Substitutions in a Minibinder Against a Bacterial Acyl-CoA Thioesterase

The starting design is a 71-residue helical minibinder set against a bacterial acyl-CoA thioesterase. All structures and binding effects described here are computed, not measured.

Target: MGFSREYFPAVEGDPPPLSTECERRVRFEEVDGLSMVWHGRYPSYLEDGRIRFGDVFGLTYHSFRENRTVAPVVQMHLDYKVPLRFDETMKIRTTLHWTDSAKLNFSYMIYNAKGAVAASGYTVQLLTEVDGTVLLVVPEWLQQFRNRWRTGEFVL

Starting design: MSKFEEHYNHAQSYSKEDLKRQVEEQAKYFEENQYELGESIKEIIKAVIKALEERLPDDKELIERVKKYLN

Predicted complex (target, then binder):
């Protein structure tokens, strides 16, 4: 109840969210004098999660570039629960949630080396043309991914 | 192909139902977040409006909702 924050509530009829996991070791330059990760480093951990997600599902930098689509982050939210410390290996679970429009709604769970939730959050990316112009409809190449998702092709 | 023609043709490639759902949710997002779209999107908006007027002419509320971003 109070632990779980549902950043993107499920909608009846939407396909189930898609998730990937990756690991990241905390680097020396990321910690402060108390050996704790400075809060400003966490966006790069979210980015690592999105990169892994993209590699698994074919939504990579190269795919976006080839299709002249850009997806800037326009919203980011982080809840910090337990500090990450130097030399820990964190686990990042990155989850893409269905939305009907030209957006990418990601949520994140970051686990510390002991398996406790260290942080959670979400990002919203708008889909844009290369010049930054926001789209009103999903570009065809991403609609093909969304069609595969809706038909259950990505059951893991 | 012009930016207008490209986006008009793309909007027309969706079913009426998919086009409506995508545009409604995107407009709702812009409204809820008070998102300022600027000048560069106006050709896309015009193209999508043309598609909406041809395929969903009775959805005046949606069409007017999108038109406000031309001002």
């Amino acid at each position: 109840m109070g632990f779980s924050r549902e950043y993107f509530p499920a909608v009846e009829g939407d396909p189930p969210p898609l998730s990937t996991e990756c690991e990241r070791r905390v680097r020396f330059e990321e910690v402060d004098g108390l050996s704790m990760v400075w809060h400003g480093r966490y966006p790069s951990y979210l980015e690592d999660g999105r990169i892994r997600f993209g590699d698994v599902f074919g939504l990579t930098y190269h795919s976006f570039r080839e299709n002249r689509t850009v997806a800037p982050v326009v919203q980011m939210h982080l809840d910090y629960k337990v500090p990450l410390r130097f030399d820990e290996t964190m686990k990042i679970r990155t989850t893409l949630h269905w939305t009907d429009s030209a957006k990418l709604n990601f949520s994140y769970m970051i686990y510390n080396a002991k398996g406790a939730v260290a942080a959670s959050g979400y990002t919203v990316q708008l889909l844009t043309e290369v010049d930054g112009t926001v789209l009103l409809v999903v570009p065809e190449w991403l609609q093909q991914f969304r069609n595969r998702w809706r038909t259950g092709e990505f059951v893991l | 192909m012009s930016k207008f023609e490209e986006h008009y043709n793309h909007a027309q490639s969706y079913s009426k139902e998919d086009l409506k759902r995508q545009v409604e949710e995107q407009a709702k997002y812009f409204e809820e977040n008070q998102y300022e779209l600027g000048e560069s999107i106006k050709e896309i908006i015009k193209a999508v409006i043309k598609a909406l007027e041809e395929r969903l002419p009775d959805d005046k509320e949606l069409i007017e909702r999108v038109k406000k971003y031309l001002n």

The binder's first three helices gather around target residues 129 to 140, mostly loop. Helix 1 meets the acidic Glu129 and Asp131, helix 3 covers Thr133, Val134 and Leu136, and helix 2 reaches across to the target's Asp100 loop and nearby strands. Each variant is compared with the working design, the best so far, and every substitution is in the binder.

With His7 to Leu, His10 to Arg and Gln26 to Leu, the first variant likely binds far more loosely than the starting design. Leu7 cannot hydrogen bond to target Glu129, Arg10 loses the backbone bonds to target Val138 and Glu140, and Leu26 trades hydrogen bonds for packing. Their separate effects cannot be told apart here.

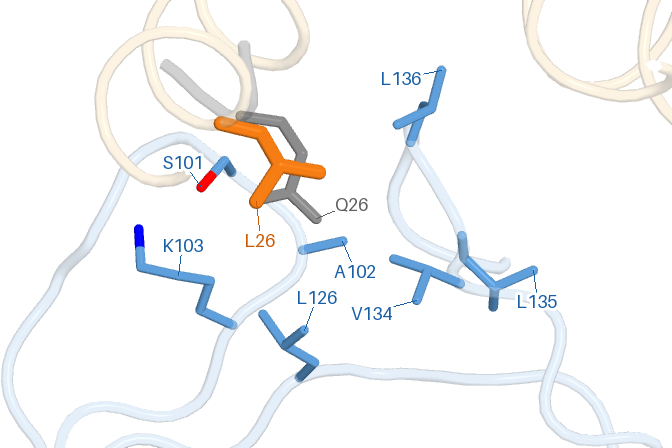
Gln26 to Leu near target Ser101, Lys103 and Leu136, with the old side chain gray, the new one orange and the target blue. Only one of the repeated predictions is pictured each time, with dashes for its possible hydrogen bonds; only those that persist from model to model count as bonds in the text.

For Glu25 to Arg, Ser40 to Ile and Ile41 to Met, the predicted verdict is strongly unfavorable. Arg25 pairs with target Asp100 but gives up the salt bridge to target Lys103, whose charge it now shares. Ile40 lacks the hydroxyl that bonded to target Thr133, while Met41 packs much as isoleucine did.

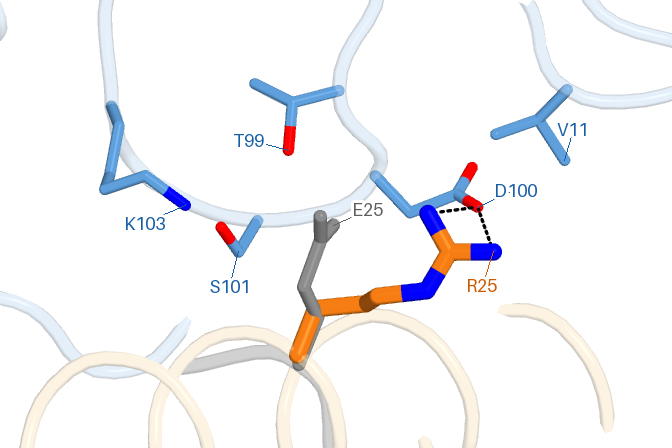
Glu25 to Arg beside target Asp100, Ser101 and Lys103.

Consider Tyr14 to Pro, Arg21 to Asp and Glu25 to Ser, which together are expected to weaken binding greatly. Pro14 loses tyrosine's bond to the target Val138 backbone, and Asp21 only grazes the like-charged target Asp100. Ser25 bonds to target Ser101, but the Lys103 salt bridge is again missing.

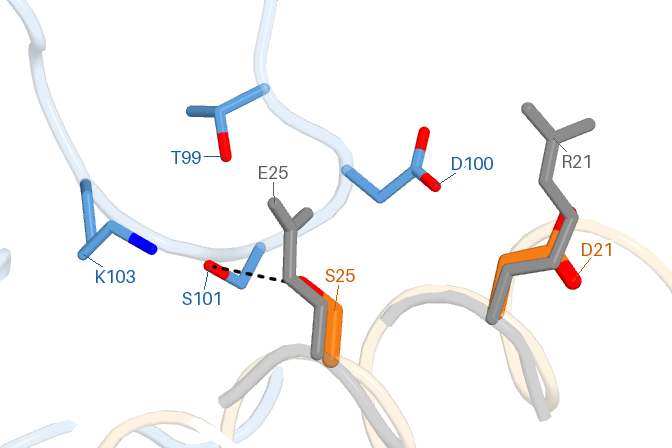
Glu25 to Ser and Arg21 to Asp near target Asp100, Ser101 and Lys103.

Under Gln26 to Ser alone, predicted affinity falls. Glutamine spanned target Ser101 and Leu136, bonding to Ser101 and the backbones of Ala102 and Leu135. Serine reaches only Leu136, and the neighboring Glu25 loses its salt bridge. The side chain is probably too short to fill this space.

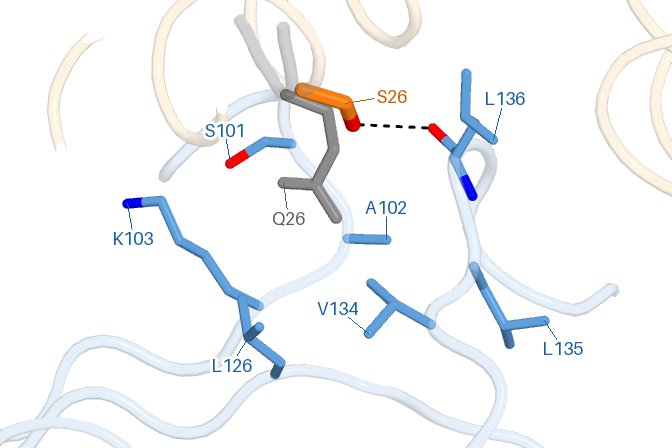
Gln26 to Ser among target Ser101, Ala102, Leu135 and Leu136.

Between the working design and the Gly38 to Ile variant, the better predicted binder is the working design. This loop position had no steady target contact, and isoleucine merely brushes target Gly132 and Thr133. The contacts do not explain the loss, though the loop may need glycine's flexibility.

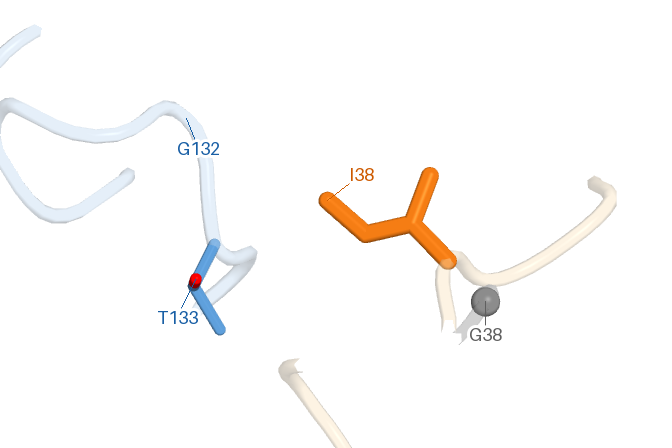
Gly38 to Ile beside target Gly132 and Thr133.

The His10 to Glu variant is likely a tighter binder, and it becomes the working design. Glutamate keeps the packing on target Pro139 and the bond to the Glu140 backbone, but drops histidine's contacts with Val137 and Val138. The contacts alone do not account for the gain, although a carboxylate is a good acceptor for a backbone NH.

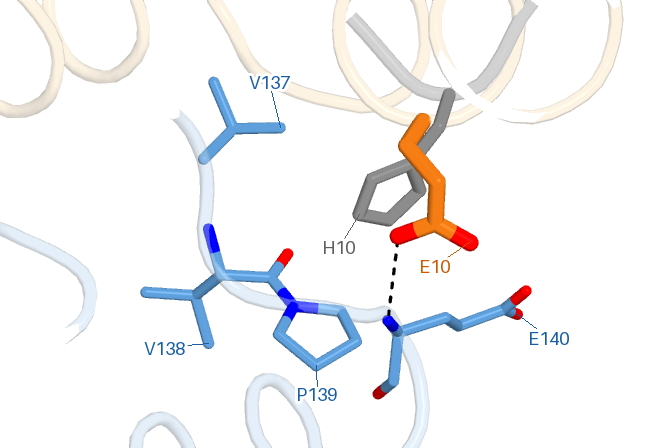
His10 to Glu beside target Val138, Pro139 and Glu140.

Looking at Tyr14 to Phe, Leu19 to Asn and Tyr35 to Leu, the computed verdict is heavily unfavorable, and no reliable binding arrangement emerges. Phe14 lacks the hydroxyl for bonding to target Val138, Leu35 offers less surface than the ring that covered target Leu126 and Val134, and Asn19 puts a polar group near target Val137. Any of these could contribute.

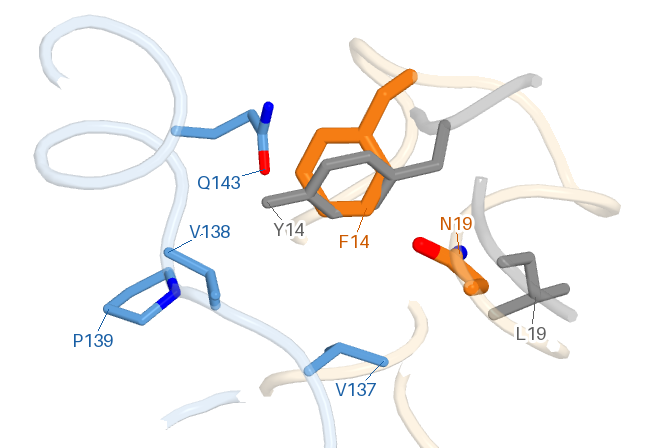
Tyr14 to Phe and Leu19 to Asn near target Val137, Val138 and Gln143.

Take Glu10 to Trp, Arg21 to Phe and Ile44 to Tyr, a set predicted to worsen binding sharply. The binder's placement becomes uncertain, so new contacts cannot be read. Large rings replace side chains that met target Glu140, Asp100 and Leu136, respectively, and crowding is one possible cause.

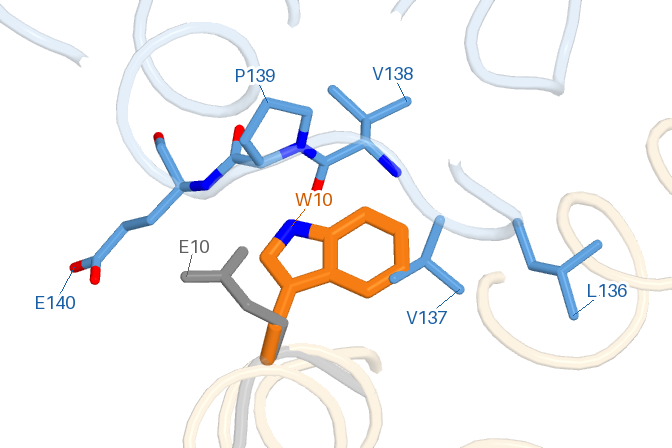
Glu10 to Trp, laid onto the earlier design's pose, near target Val137, Pro139 and Glu140.

With Gln26 to Leu alone, modelled affinity hardly moves, and the substitution is not kept. Leucine gives up glutamine's hydrogen bonds but packs against target Ser101, Lys103 and Leu136. Set beside the serine result, this suggests that filling the space matters more than polarity. It also points to positions 7 and 10 as the likelier trouble in the first variant.

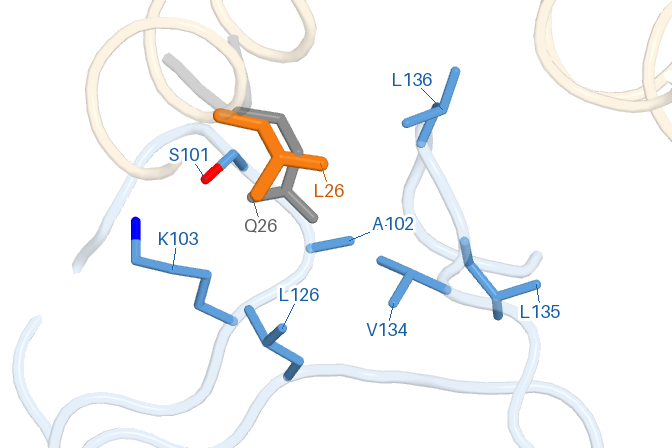
Gln26 to Leu against target Ser101, Lys103 and Leu136.

Comparing the Val66 to Leu variant with the working design, neither is clearly the better predicted binder, so valine stays. This helix 4 residue only skims target Leu136, and leucine makes no steady contact, consistent with a position outside the main interface.

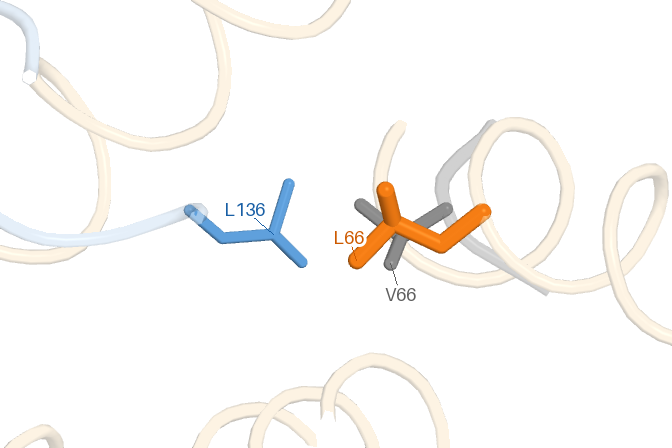
Val66 to Leu near target Leu136.

A variant carrying Asp18 to Arg, Gln22 to Leu and Tyr35 to Met likely binds much more loosely. Arg18 gains a salt bridge to target Asp100 but sits near the like-charged target Arg150. Leu22 cannot bond to the target Val138 backbone, and Met35 keeps target Leu126 while losing Val134. Glu10 and Tyr14 also lose their bonds to the target backbone, which new salt bridges apparently cannot offset.

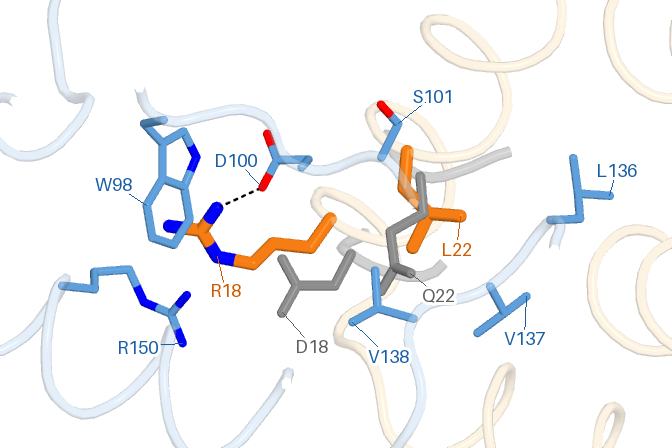
Gln22 to Leu and Asp18 to Arg near target Asp100, Val138 and Arg150.

For Ser13 to Asp, Asn33 to Arg and Tyr35 to Ala, the predicted verdict is very unfavorable, with no dependable model of the complex. Ser13 had no steady contact, but Asn33 bonded to target Gln75, and alanine removes the ring that covered target Leu126 and Val134. Tyr35 may be important, though it is never changed alone.

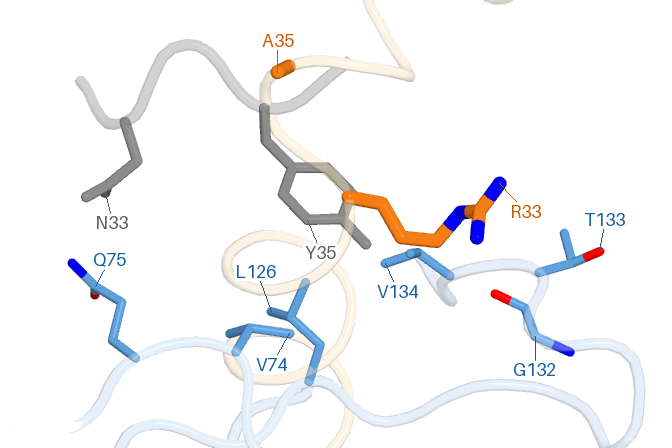
Tyr35 to Ala and Asn33 to Arg, laid onto the earlier design's pose, near target Gln75, Leu126 and Val134.

Consider Lys3 to His, Asn33 to Asp and Ile44 to Leu, which are jointly expected to impair binding severely. The binder again finds no convincing position. Histidine, shorter and mostly neutral, is a poor replacement for a lysine paired with target Glu129 and Asp131. The other changes alter the partners of target Gln75 and Leu136 and may share responsibility.

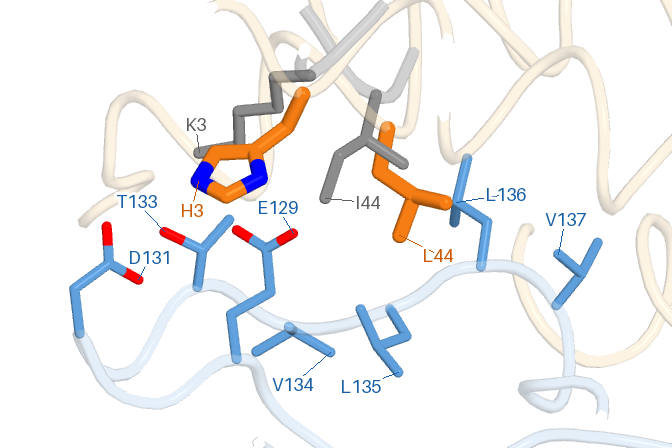
Ile44 to Leu and Lys3 to His, laid onto the earlier design's pose, near target Glu129, Asp131 and Leu136.

Under Lys3 to Arg, Asp18 to Ser and Gln26 to Leu, predicted affinity rises, and all three enter the working design. Arg3 keeps the salt bridges to target Glu129 and Asp131, and its broader charged tip also bonds to and packs on Thr133. Ser18 gives up the salt bridge to target Arg150, and Leu26 packs as it did alone. Since Leu26 was neutral by itself, Arg3 is a plausible source of the gain, but it is not isolated.

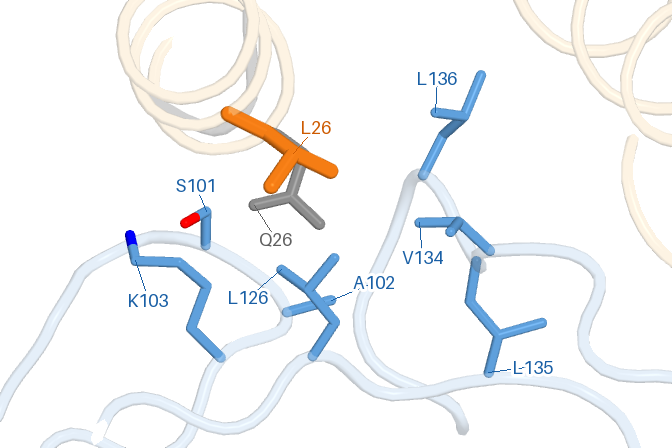
Gln26 to Leu among target Ser101, Lys103 and Leu136.

Of the working design and a variant with Tyr29 to Trp, Ile41 to Thr and Val66 to Leu, the better predicted binder is the variant, so all three are carried forward. Trp29 loses tyrosine's hydrogen bond to target Gln75, but its larger ring adds Val74 to the packing on Gln75, Lys103, Val124 and Leu126. Thr41 packs less widely than isoleucine but bonds to the target Val134 backbone. Leu66 has no steady contact and was neutral earlier, so the gain probably comes from one or both of the others.

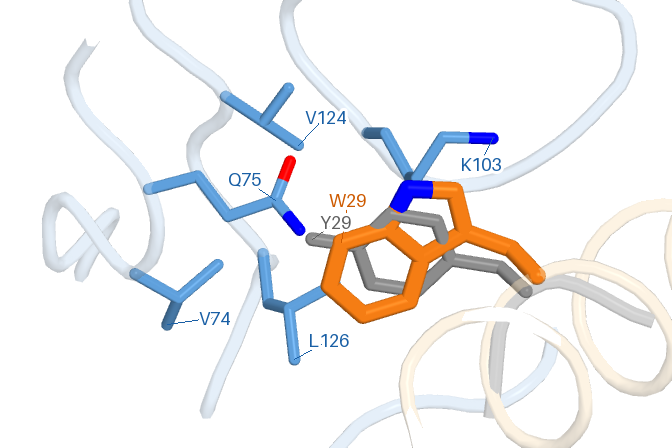
Tyr29 to Trp against target Val74, Gln75, Lys103, Val124 and Leu126.

With Tyr14 to Asn, Arg21 to Ser and Val23 to Met, binding is likely far looser. Asn14 loses tyrosine's packing on target Val137 and Gln143 and its bond to the Val138 backbone, while Glu10 loses its bond to target Glu140. Ser21 bonds to target Asp100 and Met23 packs on target Leu136, apparently without making up the difference.

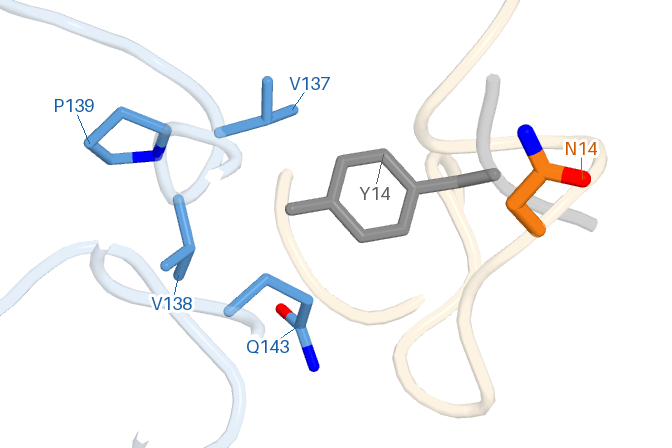
Tyr14 to Asn near target Val137, Val138 and Gln143.

Looking at Arg21 to Lys, Val23 to Trp and Leu37 to Lys, the computed verdict is markedly unfavorable. Lys21 packs on target Asp100 as arginine did, but Lys37 abandons leucine's nonpolar contact with target Val134. Trp23 gains packing on target Leu136 and Val137 and a bond to the Leu136 backbone, yet Phe30 loses that leucine, perhaps because the bulky ring disturbs the fit.

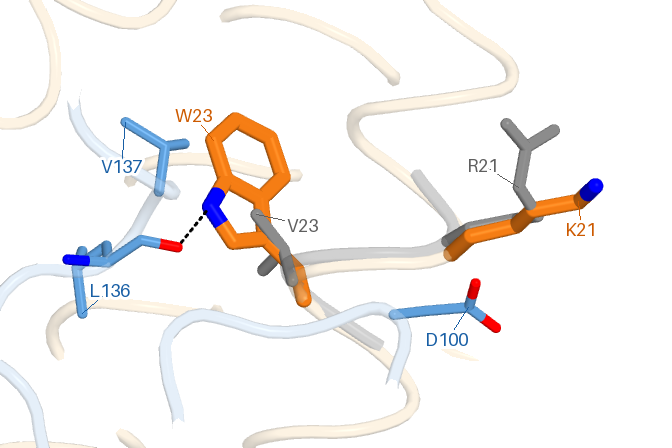
Val23 to Trp and Arg21 to Lys near target Asp100, Leu136 and Val137.

The best design overall therefore carries Arg3, Glu10, Ser18, Leu26, Trp29, Thr41 and Leu66. It is predicted to bind far better than the start, with a confidently modelled interface.

Final design: MSRFEEHYNEAQSYSKESLKRQVEELAKWFEENQYELGESTKEIIKAVIKALEERLPDDKELIERLKKYLN

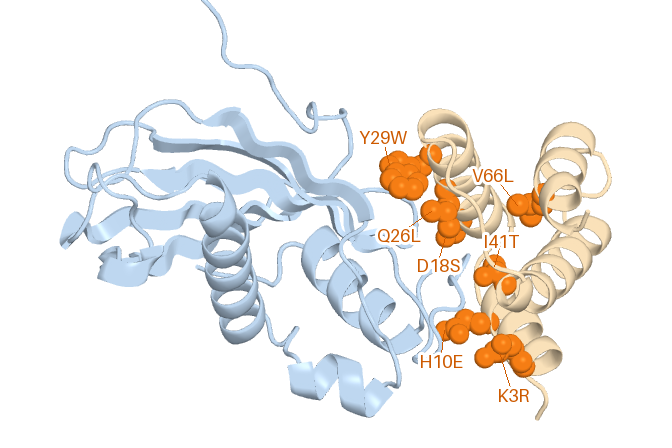
The final complex, with the target pale blue, the binder pale orange and side chains that differ from the start as orange spheres.

For this target, the predictions favor nonpolar coverage of Val74, Val124, Leu126, Val134 and Leu136. In the binder, that means a large aromatic at 29, a space-filling residue such as leucine or glutamine at 26, and retention of Phe30, Tyr35, Leu37 and Ile44. They also favor hydrogen bonds to the target's loop backbone, from Glu10 to Glu140, from Tyr14 and Gln22 to Val138, and from Thr41 to Val134. A long positive side chain at 3 suits target Glu129 and Asp131, and glutamate at 25 suits target Lys103, while His7, Asn33 and Ser40 supply further hydrogen bonds.

The clearest things to avoid are shrinking position 26 to serine and replacing Gly38 with isoleucine. Replacing Tyr14, Arg21, Glu25 or Tyr35, or enlarging Val23, also accompanies large predicted losses, but only in combination with other substitutions, so those cautions are less certain.